# Design review: a minibinder for a Mycobacteriaceae protein phosphatase

The target is a protein phosphatase from Mycobacteriaceae.

Target sequence: MTQFTVRAFTDVGLLRKRNEDAVLVAGWQCQSHDGSLVTMDFAPEPPFVCAVADGMGGHVGGDLASRVALTVIAQVSPGWSNADDVSASLEVVNEHVRAVGAGNDLGGLGTTVAGLCFLSDELLVFNVGDSRIYSITPGPVRQISIDDSVFDSAGRPTNVITQSLGQPGPVRPHVLSLPLLPGTYLLCSDGVSGMMSFDELTEAAAQPDLNGCAARIIETTRANGAEDNFSFLIVDVARSDDS

Starting binder sequence: MVYFRMRRVISKEKFQKIKKYLGIPDDDDEDFLFFTKDQYKEFLKLVVDAGVSPDDNLKVQLDKIAKYIK

Predicted starting complex, target first:
């Protein structure tokens, strides 16, 4: 049996007026402007799906884009059984976000997504845009998502993204299949990764428990200015041997 | 069997109201709601039926649900 321990957080940050980030955990969504740490534990039948979305399109429509994207994912993801299901579903999400933008005269409406789909013995890592997913334990912190960013001459990502859900043409989602192993993952919007150095993120990951990790991420992001909406999910995966 | 647990962020009175509605028995841990799979599905349906917005944080979502149920 696979068990998931989750910490969820979304916050408008210190400078913005609206939260255009959204989080999804097993059908539950949140896009609140005042962050509080949500504690969740699950022992579900597969699939177990969680995601972070970072909306864009000026402050008028970005919150709608991320909300629509995660709503569609919540509706279709119970049927996911493989990487092709995830890829096909993300094109459906792209079309829904695009259609909502057109219907509301909000050209340029879009959102990122970074998500995990836990199957029986397989983990699917999916993303479109520059929201990120890290493996944080066991072992060193490493990014397992693929940034859709324009990179500068030093190889660093800029704030310009190369694809998003809601774009005019088809999306090419990144979907990576990994073995399902015990460990801890961090999903976050760029309001976290843009405000935390790799060393600071490593220090947060080294905290003795998930509450400590979450508190360190929140404290560090705020201490460094919290200039954007910031959101994250921490997901700990444990497997029990019962047969 | 616990499918999902959620930390209590509203008054005990409101938590008890939600527990009763969903058929969740009292337990030793008053700081969490504990759901079976079917109870969690009903809870997600309540989120929609109570007019909860994703803009609502968890406390506000649970307050709206508590006001919605009889």
């Amino acid at each position: 049996m696979t068990q998931f321990t989750v910490r969820a957080f979304t916050d408008v940050g210190l400078l913005r007026k609206r939260n255009e980030d959204a989080v999804l955990v097993a059908g539950w969504q949140c896009q609140s402007h005042d962050g509080s740490l949500v504690t969740m534990d699950f022992a579900p039948e597969p699939p177990f799906v969680c995601a972070v979305a970072d909306g864009m399109g000026g402050h008028v429509g970005g919150d709608l884009a991320s909300r629509v994207a995660l709503t569609v994912i919540a509706q279709v993801s119970p049927g996911w059984s493989n990487a092709d299901d995830v890829s096909a579903s993300l094109e459906v999400v792209n079309e829904h976000v695009r259609a909502v933008g057109a219907g509301n005269d909000l050209g340029g409406l879009g959102t990122t997504v970074a998500g995990l789909c836990f199957l029986s013995d397989e983990l699917l890592v999916f993303n479109v845009g520059d929201s990120r997913i890290y493996s944080i334990t066991p072992g060193p912190v490493r990014q397992i998502s693929i940034d859709d960013s324009v990179f500068d001459s030093a190889g660093r990502p800029t704030n310009v993204i190369t694809q998003s859900l809601g774009q005019p043409g088809p999306v090419r989602p990144h979907v990576l299949s990994l073995p399902l192993l015990p460990g801890t993952y961090l999903l976050c919007s760029d309001g976290v990764s843009g405000m935390m150095s790799f060393d600071e993120l490593t220090e947060a990951a080294a905290q003795p428990d998930l509450n400590g990790c979450a508190a360190r991420i929140i404290e560090t992001t705020r201490a460094n200015g919290a200039e954007d909406n910031f959101s994250f999910l921490i997901v700990d995966v444990a497997r029990s041997d019962d047969s | 069997m616990v499918y999902f647990r959620m930390r209590r962020v509203i008054s005990k009175e409101k938590f008890q109201k939600i527990k009763k509605y969903l058929g969740i028995p009292d337990d030793d841990d008053e700081d969490f709601l504990f759901f079976t799979k079917d109870q969690y599905k009903e809870f997600l349906k309540l989120v929609v039926d109570a007019g909860v917005s994703p803009d609502d944080n968890l406390k506000v979502q649970l307050d709206k649900i508590a006001k919605y149920i009889k």

All structures and changes in binding described here are predicted by a computational model, and none is measured.

## Trial 1: F4→Y + M6→I + I10→V

With F4→Y + M6→I + I10→V in the binder, the modelled interaction gets much stronger. On the binder's first strand, the ring at position 4 moves from target M40 and F42 to F42 and P44. I6 now covers target M40, whereas the methionine only grazed T39. Loop position 10 makes no lasting contact either way, and binder Y40 loses its contact with target F42.

Fuller coverage of this nonpolar patch plausibly explains the gain, though no substitution is tested alone. This design becomes the baseline.

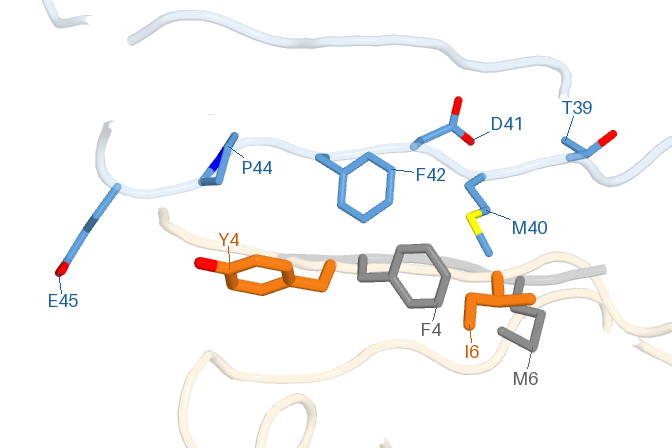
F4→Y + M6→I near target M40, F42 and P44, with old side chains gray, new ones orange and target residues blue. In every panel, a dashed line is a polar contact in that particular model; only those that persist from model to model count as bonds in the text.

## Trial 2: M1→L

M1→L leaves the modelled interaction essentially unchanged. Either side chain at the binder's N-terminus only brushes target M1 and A43, so there seems little to gain or lose. The baseline keeps methionine.

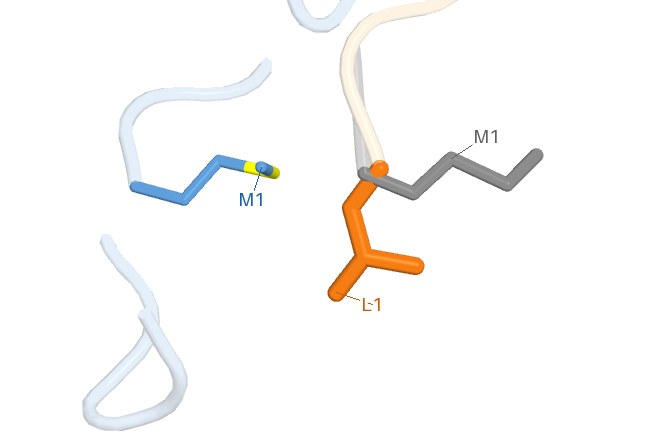
Binder M1→L beside target M1.

## Trial 3: Y3→R + R7→M + F32→R

The calculation disfavors Y3→R + R7→M + F32→R. Binder R3 keeps the backbone hydrogen bond to target A43 but loses the tyrosine's packing across D41, F42 and A43. M7 preserves both the backbone bond and the packing with target T39, while position 32, on the second strand, gives up faint contacts with T39 and D41. Loss of the flat ring at position 3 is a likely cause, though unproven. The baseline stands.

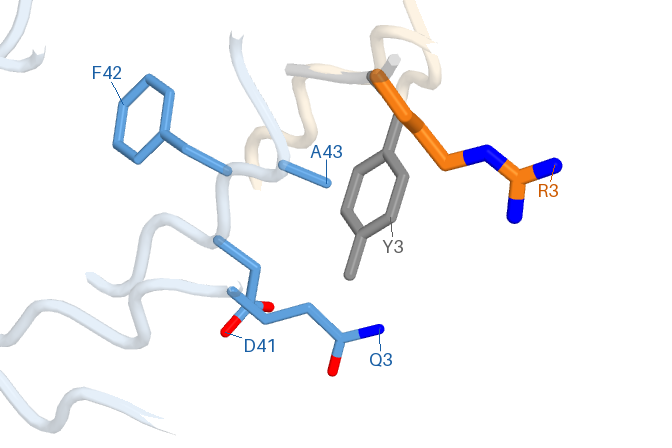
Y3→R beside target D41, F42 and A43.

## Trial 4: V2→P + D55→K + N57→S

The calculation favors V2→P + D55→K + N57→S, all in binder loops. P2 rests against target P44 and E45 as valine did, and S57 remains peripheral. Where D55 skimmed target Q31, S32 and H33, K55 forms a salt bridge with D63 on a target helix, despite the like charge of nearby R67. Binder F32 and P54 gain packing with target T39 and Q29 respectively, while binder Q61 loses packing with W28.

The new charge pair may contribute, as may proline's rigidity. All three substitutions enter the baseline.

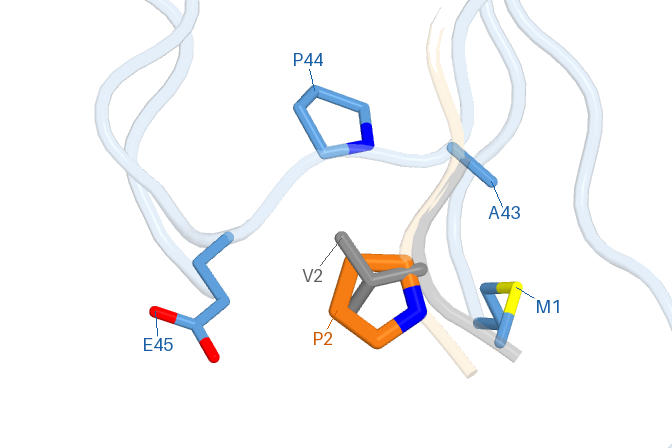
V2→P beside target P44 and E45.

## Trial 5: Y40→T + K55→A + D56→E

Y40→T + K55→A + D56→E makes the modelled interaction much weaker, and the binder cannot be placed reliably. In the baseline, Y40 on the second helix lies against target A26 and hydrogen-bonds to its backbone. Threonine is probably too short to do this, and alanine cannot replace the salt bridge to target D63. Binder D56 has only marginal contacts to lose. None is kept.

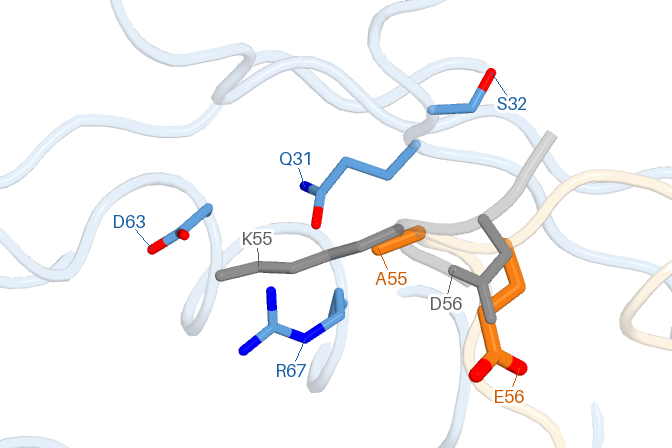
K55→A + D56→E near target S32, D63 and R67.

## Trial 6: Y40→M

On its own, Y40→M is strongly disfavored by the calculation, leaving no dependable binding arrangement. Methionine is hydrophobic but lacks both the ring and the hydroxyl, suggesting that the target loop at A26 needs one or both. Losing Y40 could therefore also account for trial 5. The baseline retains tyrosine.

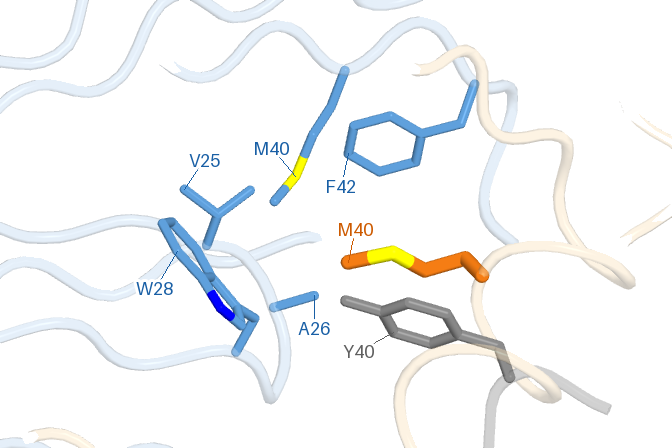
Binder Y40→M near target A26, W28 and F42.

## Trial 7: V52→I

With V52→I, the modelled interaction gets stronger. Neither residue makes persistent contact with the target, so the contacts do not explain the gain. The extra carbon might help support the binder loop carrying P54 and K55. I52 joins the baseline.

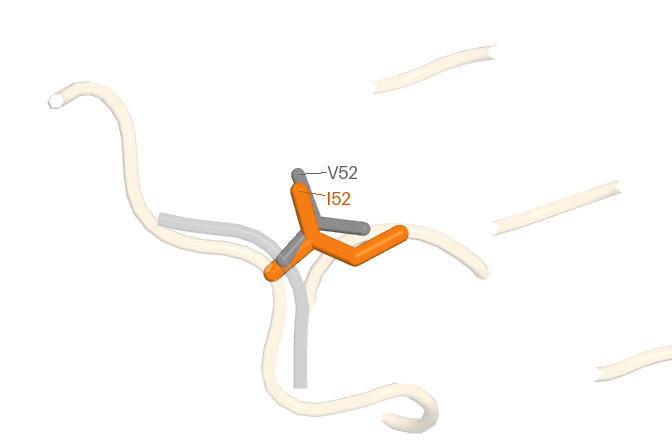
V52→I, with no target residue near enough to draw.

## Trial 8: I69→V

The calculation is indifferent to I69→V. This loop position near the binder's C-terminus has no regular target partner before or after, consistent with a neutral result. The baseline keeps I69.

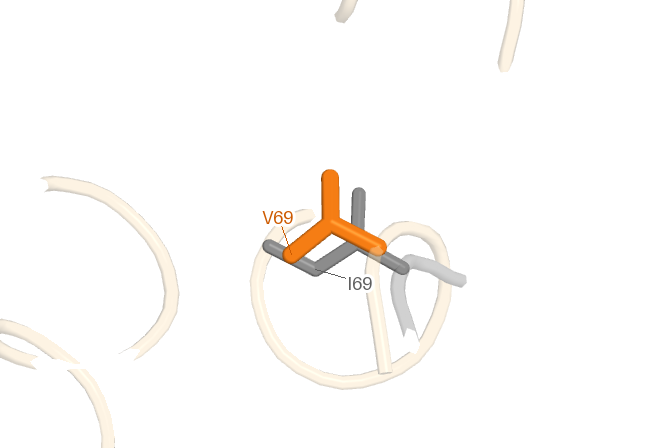
I69→V, with no target residue within drawing range.

## Trial 9: Y3→V + K37→N + F43→M

After Y3→V + K37→N + F43→M, the modelled interaction is far weaker. Binder V3 holds on to target A43 but no longer spans D41 and F42. On the second helix, N37 loses the lysine's salt bridge and packing with target E45, and M43 loses a slight contact with W28. Binder P2 also stops packing against E45, although Y40 regains target F42. Thinner contact along the target strand and at E45 probably matters most. The baseline is unchanged.

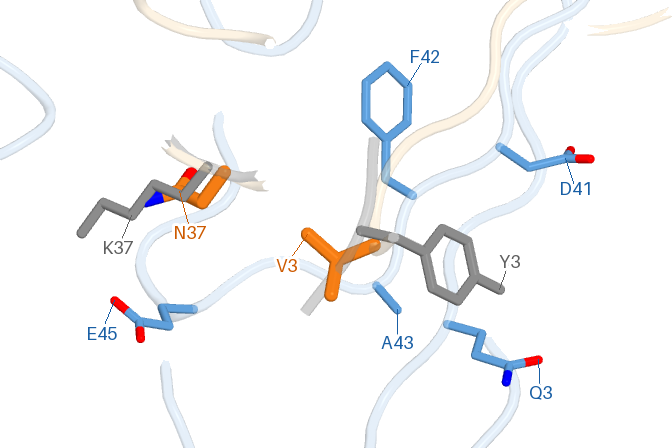
Y3→V + K37→N near target D41, F42, A43 and E45.

## Trial 10: Y3→F + F32→S + F43→P

Y3→F + F32→S + F43→P is heavily disfavored by the calculation, which finds no trustworthy placement. Position 3 keeps a ring, and binder F32 and F43 only graze the target in the baseline. The damage may instead be to the binder's fold, since proline disrupts helices and serine removes hydrophobic bulk from the second strand. The variant is set aside.

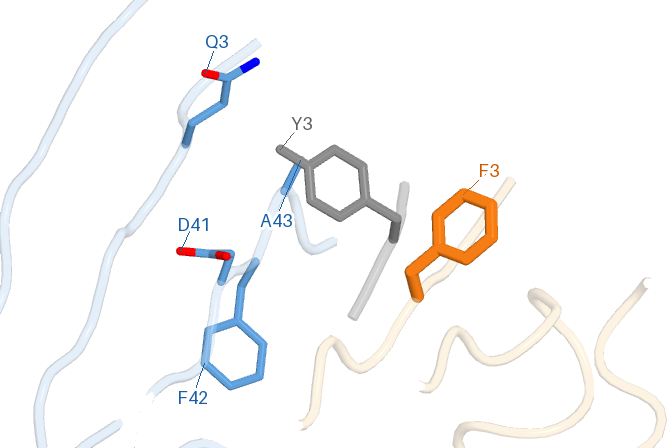
Y3→F overlaid on the baseline pose, near target D41, F42 and A43.

## Trial 11: L44→A

The single substitution L44→A sharply weakens the modelled interaction, and the binder's position becomes uncertain. In the baseline, L44 reaches from the second helix onto target G27 and W28. Glycine leaves room for a sizeable nonpolar side chain beside the tryptophan, and alanine probably cannot fill it. Leucine stays.

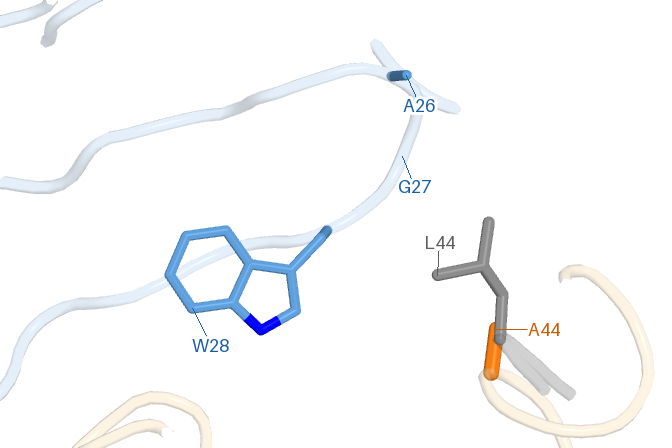
L44→A beside target A26, G27 and W28.

## Trial 12: Y3→L + Y40→I + L44→T

The calculation strongly disfavors Y3→L + Y40→I + L44→T and yields no reliable complex. The binder loses the rings that meet target D41–A43 and A26, and a smaller, polar residue replaces the leucine facing W28. Trials 6 and 11 suggest that either helix substitution could be enough. The baseline holds.

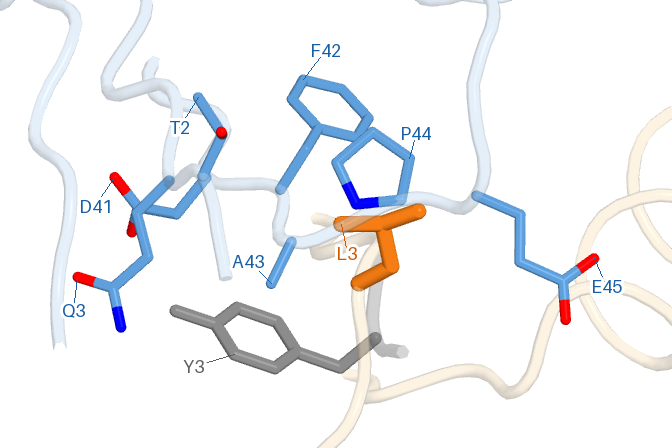
Y3→L overlaid on the baseline pose, near target Q3 and D41–A43.

## Trial 13: Y4→R + K37→E + L44→R

With Y4→R + K37→E + L44→R, the modelled interaction gets far weaker, and new contacts cannot be assigned with confidence. Judging from the baseline, the arginines would bring charge to nonpolar target surfaces at F42/P44 and G27/W28, while E37 would face the like charge of target E45. Any of these could be responsible, and none is carried forward.

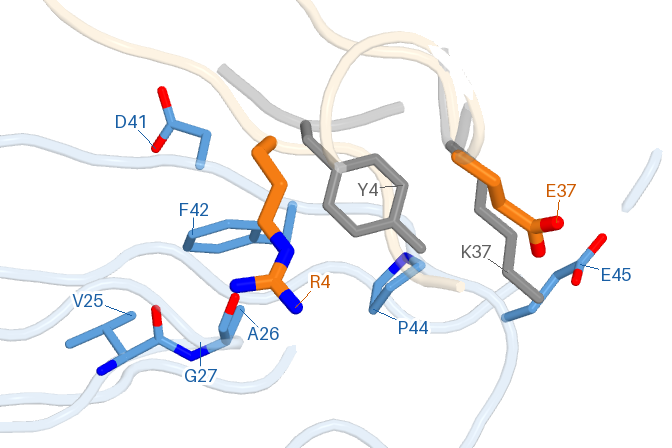
Y4→R + K37→E overlaid on the baseline pose, near target F42, P44 and E45.

## Trial 14: M1→R + Y4→F + K37→L

M1→R + Y4→F + K37→L weakens the modelled interaction. Binder R1 stays at the margin, F4 preserves the contacts with target F42 and P44, and binder F43 gains packing with W28. L37, however, loses the salt bridge and scarcely reaches target E45. That is the most visible loss and echoes trial 9, although position 37 is not isolated. The baseline remains.

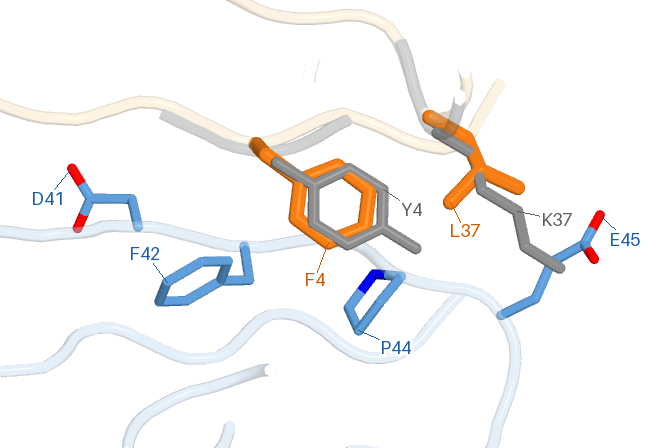
Y4→F + K37→L near target F42, P44 and E45.

## Trial 15: Y3→H + Y4→S + P54→L

Y3→H + Y4→S + P54→L is disfavored by a wide margin, with no credible placement in the calculation. Baseline P54 nestles against target Q29, C30 and R67 and shares a backbone hydrogen bond with Q31. Leucine may reshape that binder loop, while the smaller residues at positions 3 and 4 would cover less of target D41–P44. These effects cannot be separated, and the variant is dropped.

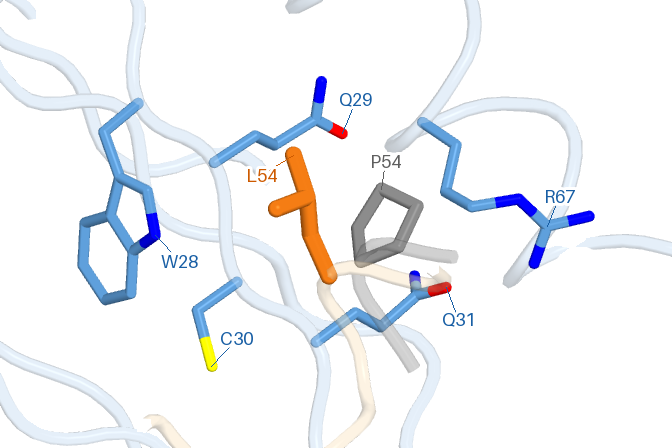
P54→L overlaid on the baseline pose, near target Q29, C30, Q31 and R67.

## Trial 16: Y3→G + F43→Y + L58→K

Under Y3→G + F43→Y + L58→K, the modelled interaction becomes much weaker and its geometry is unresolved. Baseline L58, on the third helix, sits against target W28 and V38, where a lysine charge would probably be costly to bury. Glycine also removes the ring at position 3 and may loosen the strand, while the effect of Y43 is unclear. The baseline is retained.

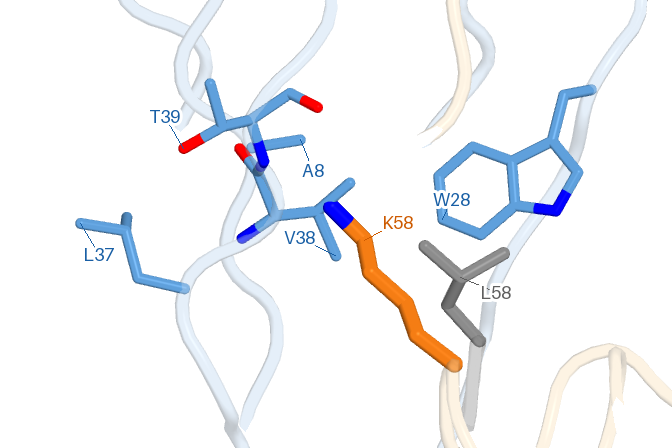
L58→K overlaid on the baseline pose, near target W28 and V38.

## The resulting design and what the predictions favor

The best design is the baseline from trial 7, carrying V2→P + F4→Y + M6→I + I10→V + V52→I + D55→K + N57→S. Its interface is confidently predicted, and its modelled interaction is much stronger than that of the starting binder.

Final sequence: MPYYRIRRVVSKEKFQKIKKYLGIPDDDDEDFLFFTKDQYKEFLKLVVDAGISPKDSLKVQLDKIAKYIK

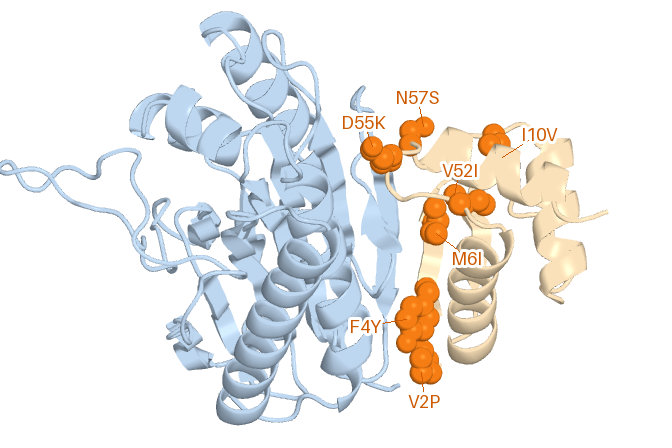
The final complex, with the target pale blue, the binder pale orange and side chains that differ from the start as orange spheres.

The predictions favor a binder strand paired with the target's, with backbone hydrogen bonds from Y3, R5 and R7 to target A43, D41 and T39. They prefer rings at binder positions 3 and 4 and a hydrophobic residue at 6 over target M40, although this evidence comes from combined substitutions.

Around target A26–W28, binder Y40 and L44 have the clearest support, since replacing either alone is very costly in the model. Nonpolar L58, P54 and the hydrogen-bonding Q61 extend that binder surface, and isoleucine is favored over valine at 52 despite lacking steady contact. Positive charges at binder 5, 37 and 55 pair with target D41, E45 and D63, though none is tested separately.

The predictions argue against losing Y40 or shrinking L44. Less directly, they also discourage removing the ring at 3 or the positive charge at 37, placing charges against the target's nonpolar patches, and putting proline into the binder's second helix.